Nanobody substitutions at the interface with a CGCGG family RiPP protein

The target is a CGCGG family rSAM-modified RiPP protein from Bacillales, or possibly one domain of it.

Target sequence: MHQDWSVDLEHNEYEYDKNLIIVDGIKAVEETAPGYYVNLVTASNFGNPDEYLTPLLIERFGKTIETKFIDQCGCGGYVLRVWKLK

Starting nanobody, numbered sequentially along the chain: EVQLVESGGGLVQPGGSLRLSCAASGFPFNFAYMSWVRQAPGKGLEWVAVIDFNGSDKDYVDSVKGRFTISRDNAKKSLYLQMNSLRAEDTAVYYCARVRIRAGSPPRVDIDVRGQGTLVTVSS

The two are predicted to dock like this:
């Protein structure tokens, strides 16, 4: 399991497959140690992950996580930070 | 339009020091793992150092531990390598590289972008 970390869901295969972003995003949250967070760095061409990814994470993990979309300067991908509470 | 531009290479005597710089643009640098890799003449690519997205964790190949320090300035979107006590075997082209970490157990780690490189020559 990982302490605070970032995972690439932005480049290569992720540019073409939103479902892969979702699958590997869930997997990254599962691999995050309780008490720590993961930054899900998602492909910008699918827009704000709060619209398509956050609802699925909340459905899957419920109260064990909290999420925050982190606005960044338009340098590429979008970042969704997910805290693993327990 | 991801760009990594290395600088600071040159000719230096054994025991000397150099500081390499890398300017990054076109991606969320503050959330990326970064690395220095090098290629000596006639050899393959060798990993030298890696630093996590916020600079709190660093790791080095054994041959440079205690001599090289990787660092980053997220405000300037810049990566650095301080090289001290240089030896002839450190002669190489040094590349700034973005590290791609993908979910999995164990996590898949690879380099997906690197710059043009900067030549370091340590001449005895």
């Amino acid at each position: 399991m990982h302490q605070d970390w970032s995972v690439d869901l932005e480049h290569n295969e992720y540019e073409y497959d939103k479902n892969l972003i979702i699958v590997d995003g869930i997997k990254a949250v599962e691999e995050t140690a309780p008490g720590y967070y993961v930054n899900l760095v998602t492909a910008s061409n699918f827009g704000n992950p709060d619209e398509y990814l956050t609802p699925l994470l909340i459905e899957r993990f419920g109260k064990t996580i909290e999420t925050k979309f982190i606005d960044q300067c338009g340098c590429g991908g979008y970042v969704l930070r997910v805290w693993k509470l327990k | 339009e991801v760009q990594l531009v290395e600088s600071g290479g040159g000719l230096v005597q054994p025991g000397g020091s150099l500081r390499l710089s890398c300017a990054a643009s076109g991606f969320p640098f503050n959330f990326a793992y970064m690395s220095w890799v090098r290629q000596a003449p006639g050899k393959g690519l060798e990993w030298v150092a890696v630093i996590d997205f916020n600079g709190s964790d660093k790791d080095y190949v054994d041959s440079v531990k205690g001599r090289f320090t990787i660092s980053r300035d997220n405000a300037k979107k810049s990566l650095y390598l301080q090289m001290n006590s240089l030896r002839a075997e450190d002669t190489a082209v040094y590349y700034c590289a973005r590290v791609r970490i993908r979910a999995g157990s164990p996590p898949r780690v690879d380099i997906d972008v690197r710059g043009q490189g900067t030549l370091v020559t340590v001449s005895s």

All structures and binding outcomes are predictions drawn from modeled interfaces, not measurements.

Round 1. In silico, I101V should greatly raise affinity over the starting nanobody, and the variant becomes the current lead. Like isoleucine, Val101 in CDR3 rests against target Trp5 and shares a main-chain hydrogen bond with target Asp8. Elsewhere, binder Phe53 gains contact with target Ser6, and binder Asp112 no longer sits close to the like-charged Asp8. The smaller side chain may let the loop settle more comfortably along this target strand.

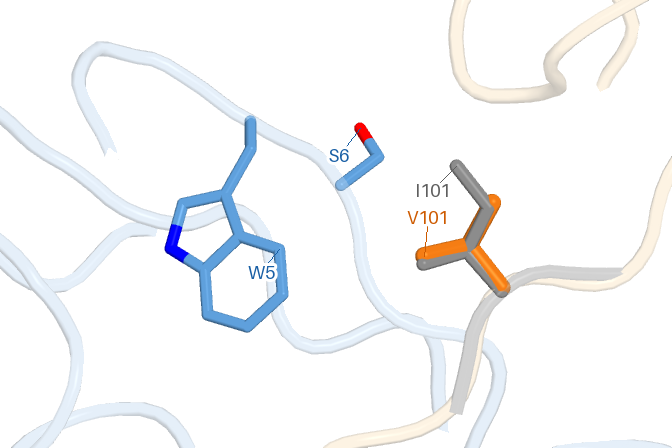
I101V beside target Trp5 and Ser6, with the old side chain in gray, the new one in orange and target residues in blue. Dashes in these pictures mark polar contacts in a single prediction; the text follows the consensus of the predictions, so the two can differ.

Round 2. Introducing Y33F is predicted to lower binding sharply, and the current lead is kept. Tyr33 in CDR1 lies against target Ser6 and hydrogen-bonds to its backbone. With phenylalanine, the nanobody cannot be placed reliably on the target. Since only a hydroxyl is removed, that bond is probably an important anchor.

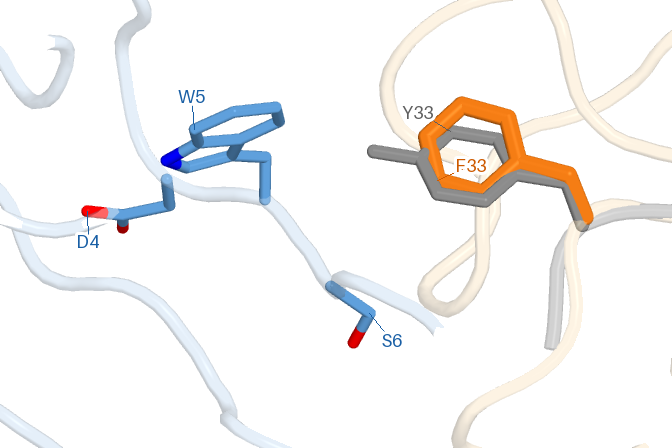
Y33F, with the variant overlaid on the earlier design's pose, beside target Asp4, Trp5 and Ser6.

Round 3. Taken alone, the P28R variant is expected to bind about as tightly as the current lead and is not adopted. Pro28 in CDR1 touches target Val41, Cys73 and Gly77. Arginine instead forms a salt bridge with target Asp71, contacts Cys73 and Gly76, and hydrogen-bonds to the Gly77 backbone. The cost of ordering and desolvating a long, charged side chain may cancel these gains.

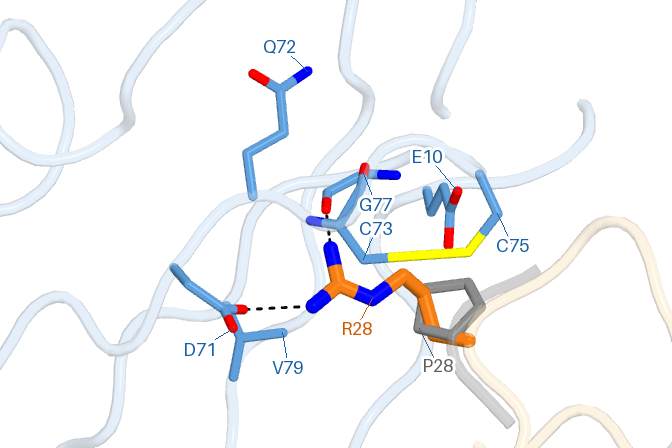
P28R with target Glu10, Asp71, Gln72, Cys73, Cys75, Gly77 and Val79.

Round 4. The affinity prediction for D112L is a steep decline from the current lead, so aspartate stays. Asp112 in CDR3 only grazes target His11, yet the leucine variant has no dependable binding pose. So slight a contact does not explain the loss; the aspartate may instead support the shape of the loop.

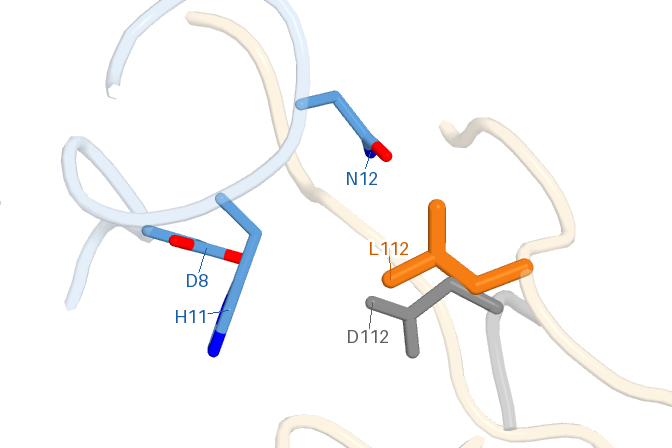
D112L with target Asp8, His11 and Asn12.

Round 5. In silico, P28S should raise affinity, and it joins I101V in the current lead. Ser28 trades proline's packing for a hydrogen bond to the backbone of target Gly77. Binder Arg100 also gains a bond to the target His11 backbone and loses its packing against target Asp8. Arginine at position 28 reaches Gly77 too, without benefit, so serine's advantage may lie in making the bond with a small, neutral residue.

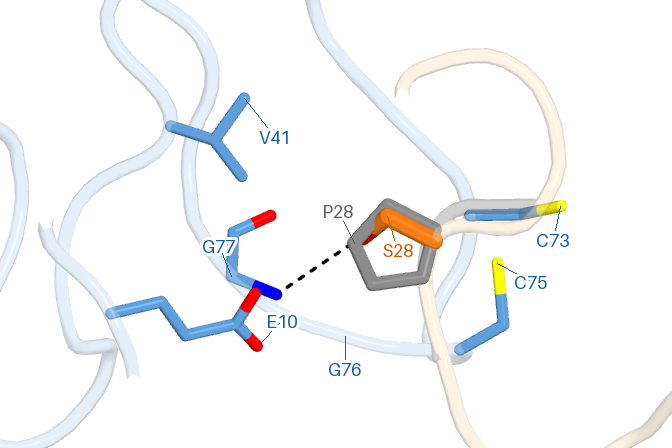
P28S with target Glu10, Val41, Cys73, Cys75, Gly76 and Gly77.

Round 6. Introducing Y33R is expected to weaken binding greatly, and the substitution is dropped. Arg33 loses tyrosine's hydrogen bond and packing at target Ser6 and finds no lasting partner. Binder Phe31, Phe53 and Arg98 also lose packing against target Gln72, Ser6 and His11, respectively. Together with Y33F, this suggests that the site needs a hydroxyl held in place by a rigid ring.

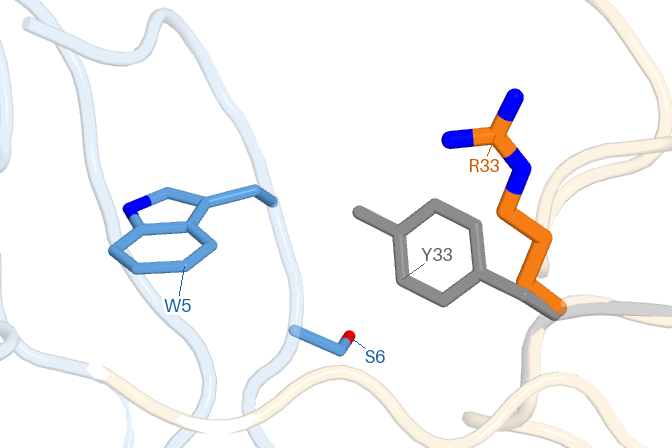
Y33R with target Trp5 and Ser6.

Round 7. Taken alone, the R108Q variant is predicted to bind less tightly than the current lead, which stands. Arg108 in CDR3 forms a salt bridge with Asp24 on a target helix, whereas glutamine makes no persistent contact. Binder Arg100 regains its packing against target Asp8. The lost charge pair may contribute, though the contacts alone do not establish it as the cause.

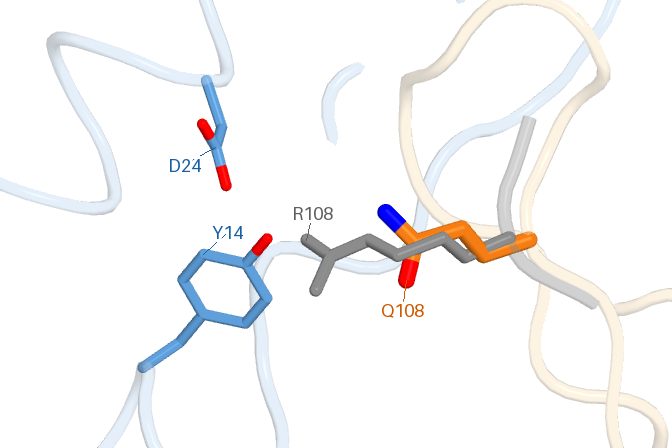
R108Q with target Tyr14 and Asp24.

Round 8. The modeled affinity of A103V shows no real departure from the current lead, and alanine is retained. Ala103 in CDR3 sits against the helical target residues Lys27 and Ala28, and valine extends this contact to target Asp24. However, binder Arg108 loses its salt bridge to Asp24, and binder Arg102 leaves target Tyr14. The gain and losses plausibly offset each other.

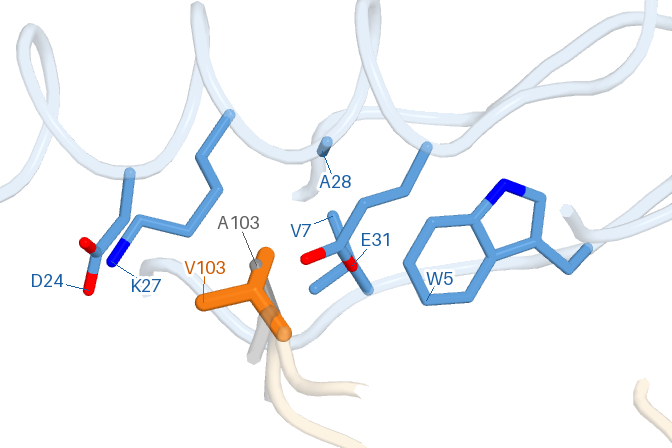
A103V with target Trp5, Val7, Asp24, Lys27, Ala28 and Glu31.

Round 9. In silico, N54W should lower affinity, and it is not carried forward. Asn54 in CDR2 scarcely reaches target Tyr37. Tryptophan lies against that ring, but the neighboring binder Phe53 loses its own contact with it. Binder Ser28 gains a backbone hydrogen bond to target Glu10, while binder Arg100 loses its bond to target His11. The bulky indole may simply displace a better-suited partner from Tyr37.

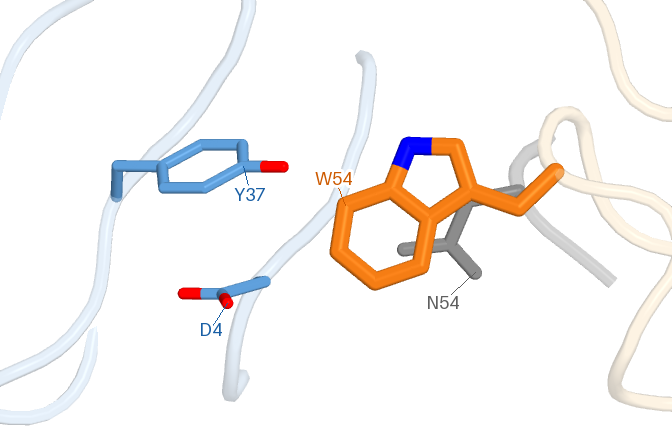
N54W with target Asp4 and Tyr37.

Round 10. Introducing R108N is predicted to leave binding essentially intact, and the current lead is unchanged. Like glutamine, asparagine gives up the salt bridge to target Asp24 without replacing it. Binder Phe31 and Arg102 lose packing against target Gln72 and Tyr14, respectively, and binder Arg100 loses its bond to the target His11 backbone. The salt bridge therefore appears dispensable, and the contacts do not explain why the two amides fare differently.

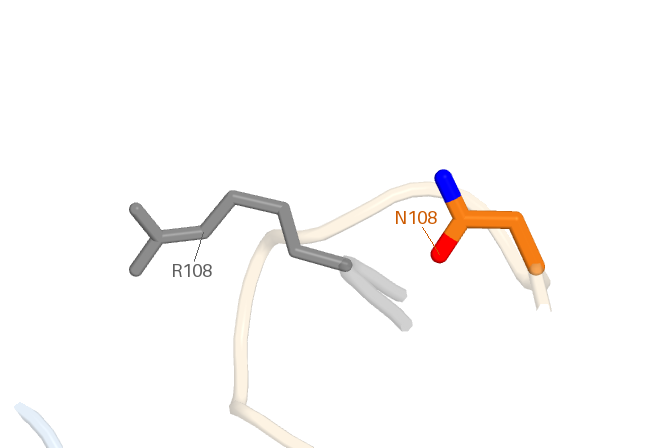
R108N, with the old binder overlaid on the new pose and no target residue near enough to draw.

Round 11. Taken alone, the F31Y variant is expected to bind more tightly than the current lead and replaces it. Phe31 in CDR1 lies across target Asn39, Val41, Gln72 and Val79, with its backbone bonded to target Ser6. Tyrosine keeps all but Gln72, adds packing against target Ile70 and Asp71, and hydrogen-bonds to Asp71. A ring with a polar tip seems to suit this largely nonpolar patch with an acidic edge, even though binder Phe27 loses its main-chain bond to target Cys75.

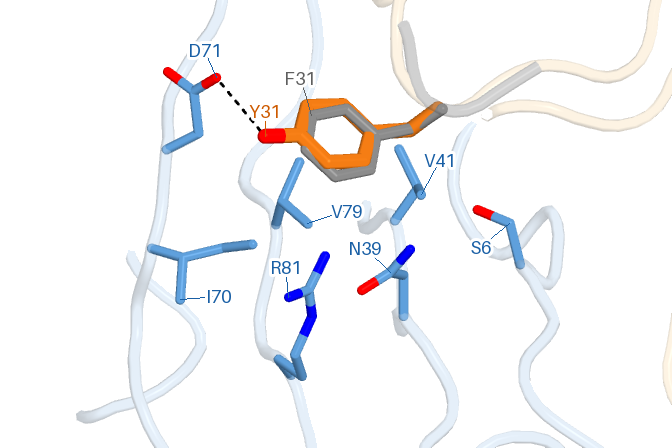
F31Y with target Ser6, Asn39, Val41, Ile70, Asp71, Val79 and Arg81.

Round 12. The affinity prediction for D52N is about level with the current lead, so the substitution is not taken up. Neither aspartate nor asparagine at this CDR2 position stays in contact with the target, which probably explains why removing the charge matters little.

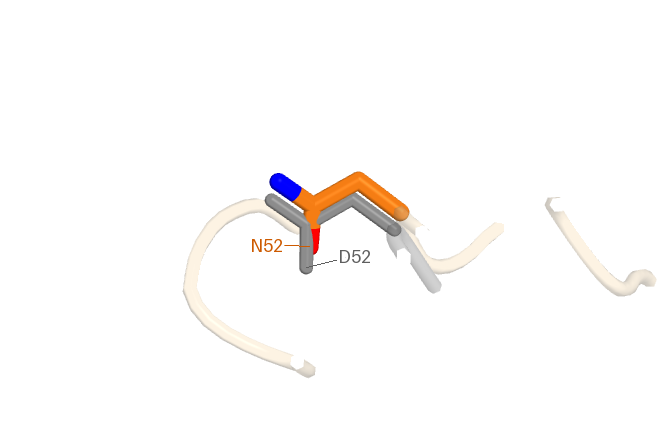
D52N, with no target residue near enough to draw.

Round 13. In silico, R100Q should lower affinity, and arginine is kept. Arg100 in CDR3 forms salt bridges with target Asp8 and Glu13 and rests against Asn12. Glutamine touches Asp8 and hydrogen-bonds to Asn12 but cannot balance either charge. Binder Asp112 again lies near target Asp8, and binder Arg102 loses contact with target Tyr14. This acidic patch appears to call for a positive side chain.

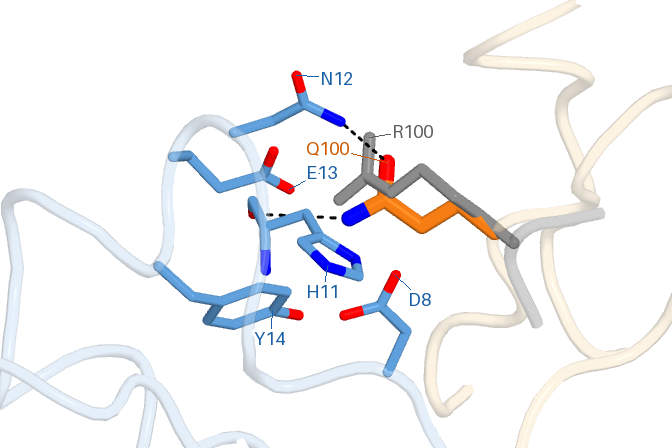
R100Q with target Asp8, His11, Asn12, Glu13 and Tyr14.

Round 14. Introducing A103P is expected to leave binding about the same, and the current lead stands. Proline keeps alanine's contacts with target Lys27 and Ala28 and adds Val7 and Asp24. Meanwhile, binder Arg100 exchanges its salt bridge to target Asp8 for simple packing, and binder Asp112 approaches that same acid. As with valine, extra contact here may be paid for elsewhere in CDR3.

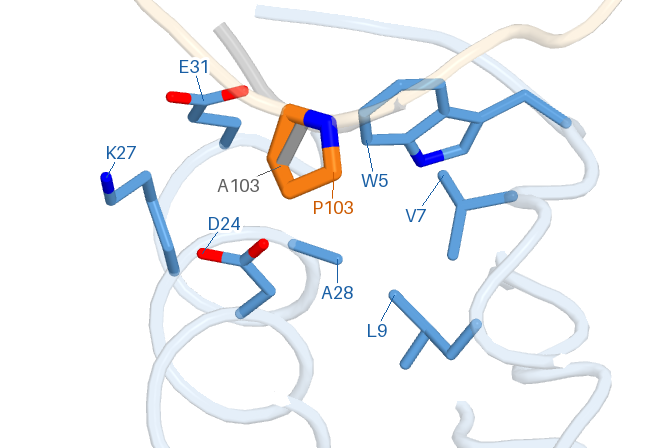
A103P with target Trp5, Val7, Leu9, Asp24, Lys27, Ala28 and Glu31.

Round 15. Taken alone, the Y31V variant is predicted to bind far less tightly than the current lead and is set aside. Val31 keeps the backbone bond to target Ser6 and still touches target Val41 and Val79. It loses the packing against target Asn39, Ile70 and Asp71, along with the Asp71 hydrogen bond. Valine is presumably too short to span the strands that the aromatic ring covers.

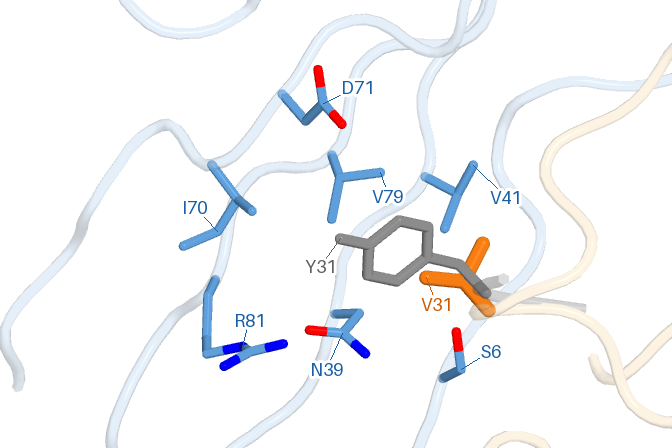
Y31V with target Ser6, Asn39, Val41, Ile70, Asp71, Val79 and Arg81.

Round 16. The modeled affinity of V101L shows a decline from the current lead, so valine remains. Leucine preserves both the contact with target Trp5 and the main-chain bond to target Asp8, leaving no lost interaction to explain the result. Because valine also outranks isoleucine, space beside Trp5 may be limited.

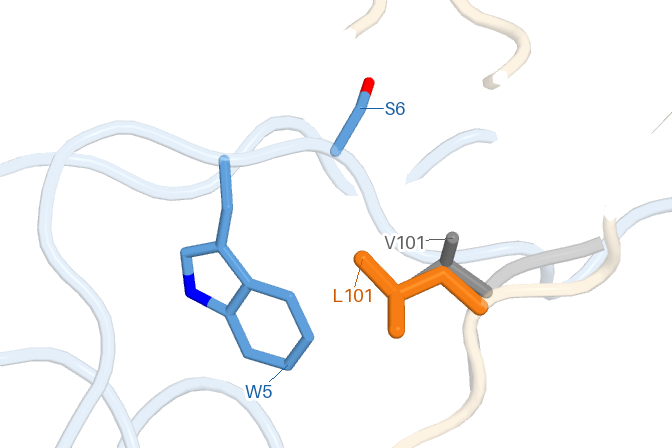
V101L with target Trp5 and Ser6.

The best design overall is P28S/F31Y/I101V. Its interface is modeled with confidence, and its predicted binding is far better than that of the starting nanobody.

Final sequence: EVQLVESGGGLVQPGGSLRLSCAASGFSFNYAYMSWVRQAPGKGLEWVAVIDFNGSDKDYVDSVKGRFTISRDNAKKSLYLQMNSLRAEDTAVYYCARVRVRAGSPPRVDIDVRGQGTLVTVSS

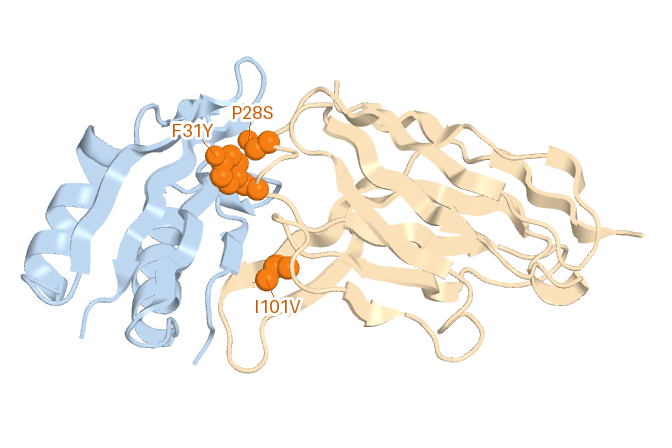
The whole final complex, with the target in pale blue, the binder in pale orange and the side chains changed by P28S/F31Y/I101V as orange spheres.

The predictions favor a binder that grips the target strand from Trp5 to Asp8. On the binder, this means tyrosine at 33 to bond with the target Ser6 backbone, a compact valine at 101 beside target Trp5, and Phe53 reaching across to target Tyr37. They also favor tyrosine at 31 to cover the patch around target Val41 and bond to Asp71, a small polar serine at 28 near target Gly77, and a positive arginine at 100 against target Asp8 and Glu13. Binder Arg98, Arg102, Gly104 and Pro107 make further contacts but, like Phe53, are untested.

The predictions disfavor replacing binder Tyr33 with phenylalanine or arginine, shrinking position 31, enlarging 101, neutralizing 100, or placing tryptophan at 54 or leucine at 112. Position 108 tolerates asparagine but fares worse with glutamine, while asparagine at 52 and extra packing at 103 bring no predicted gain.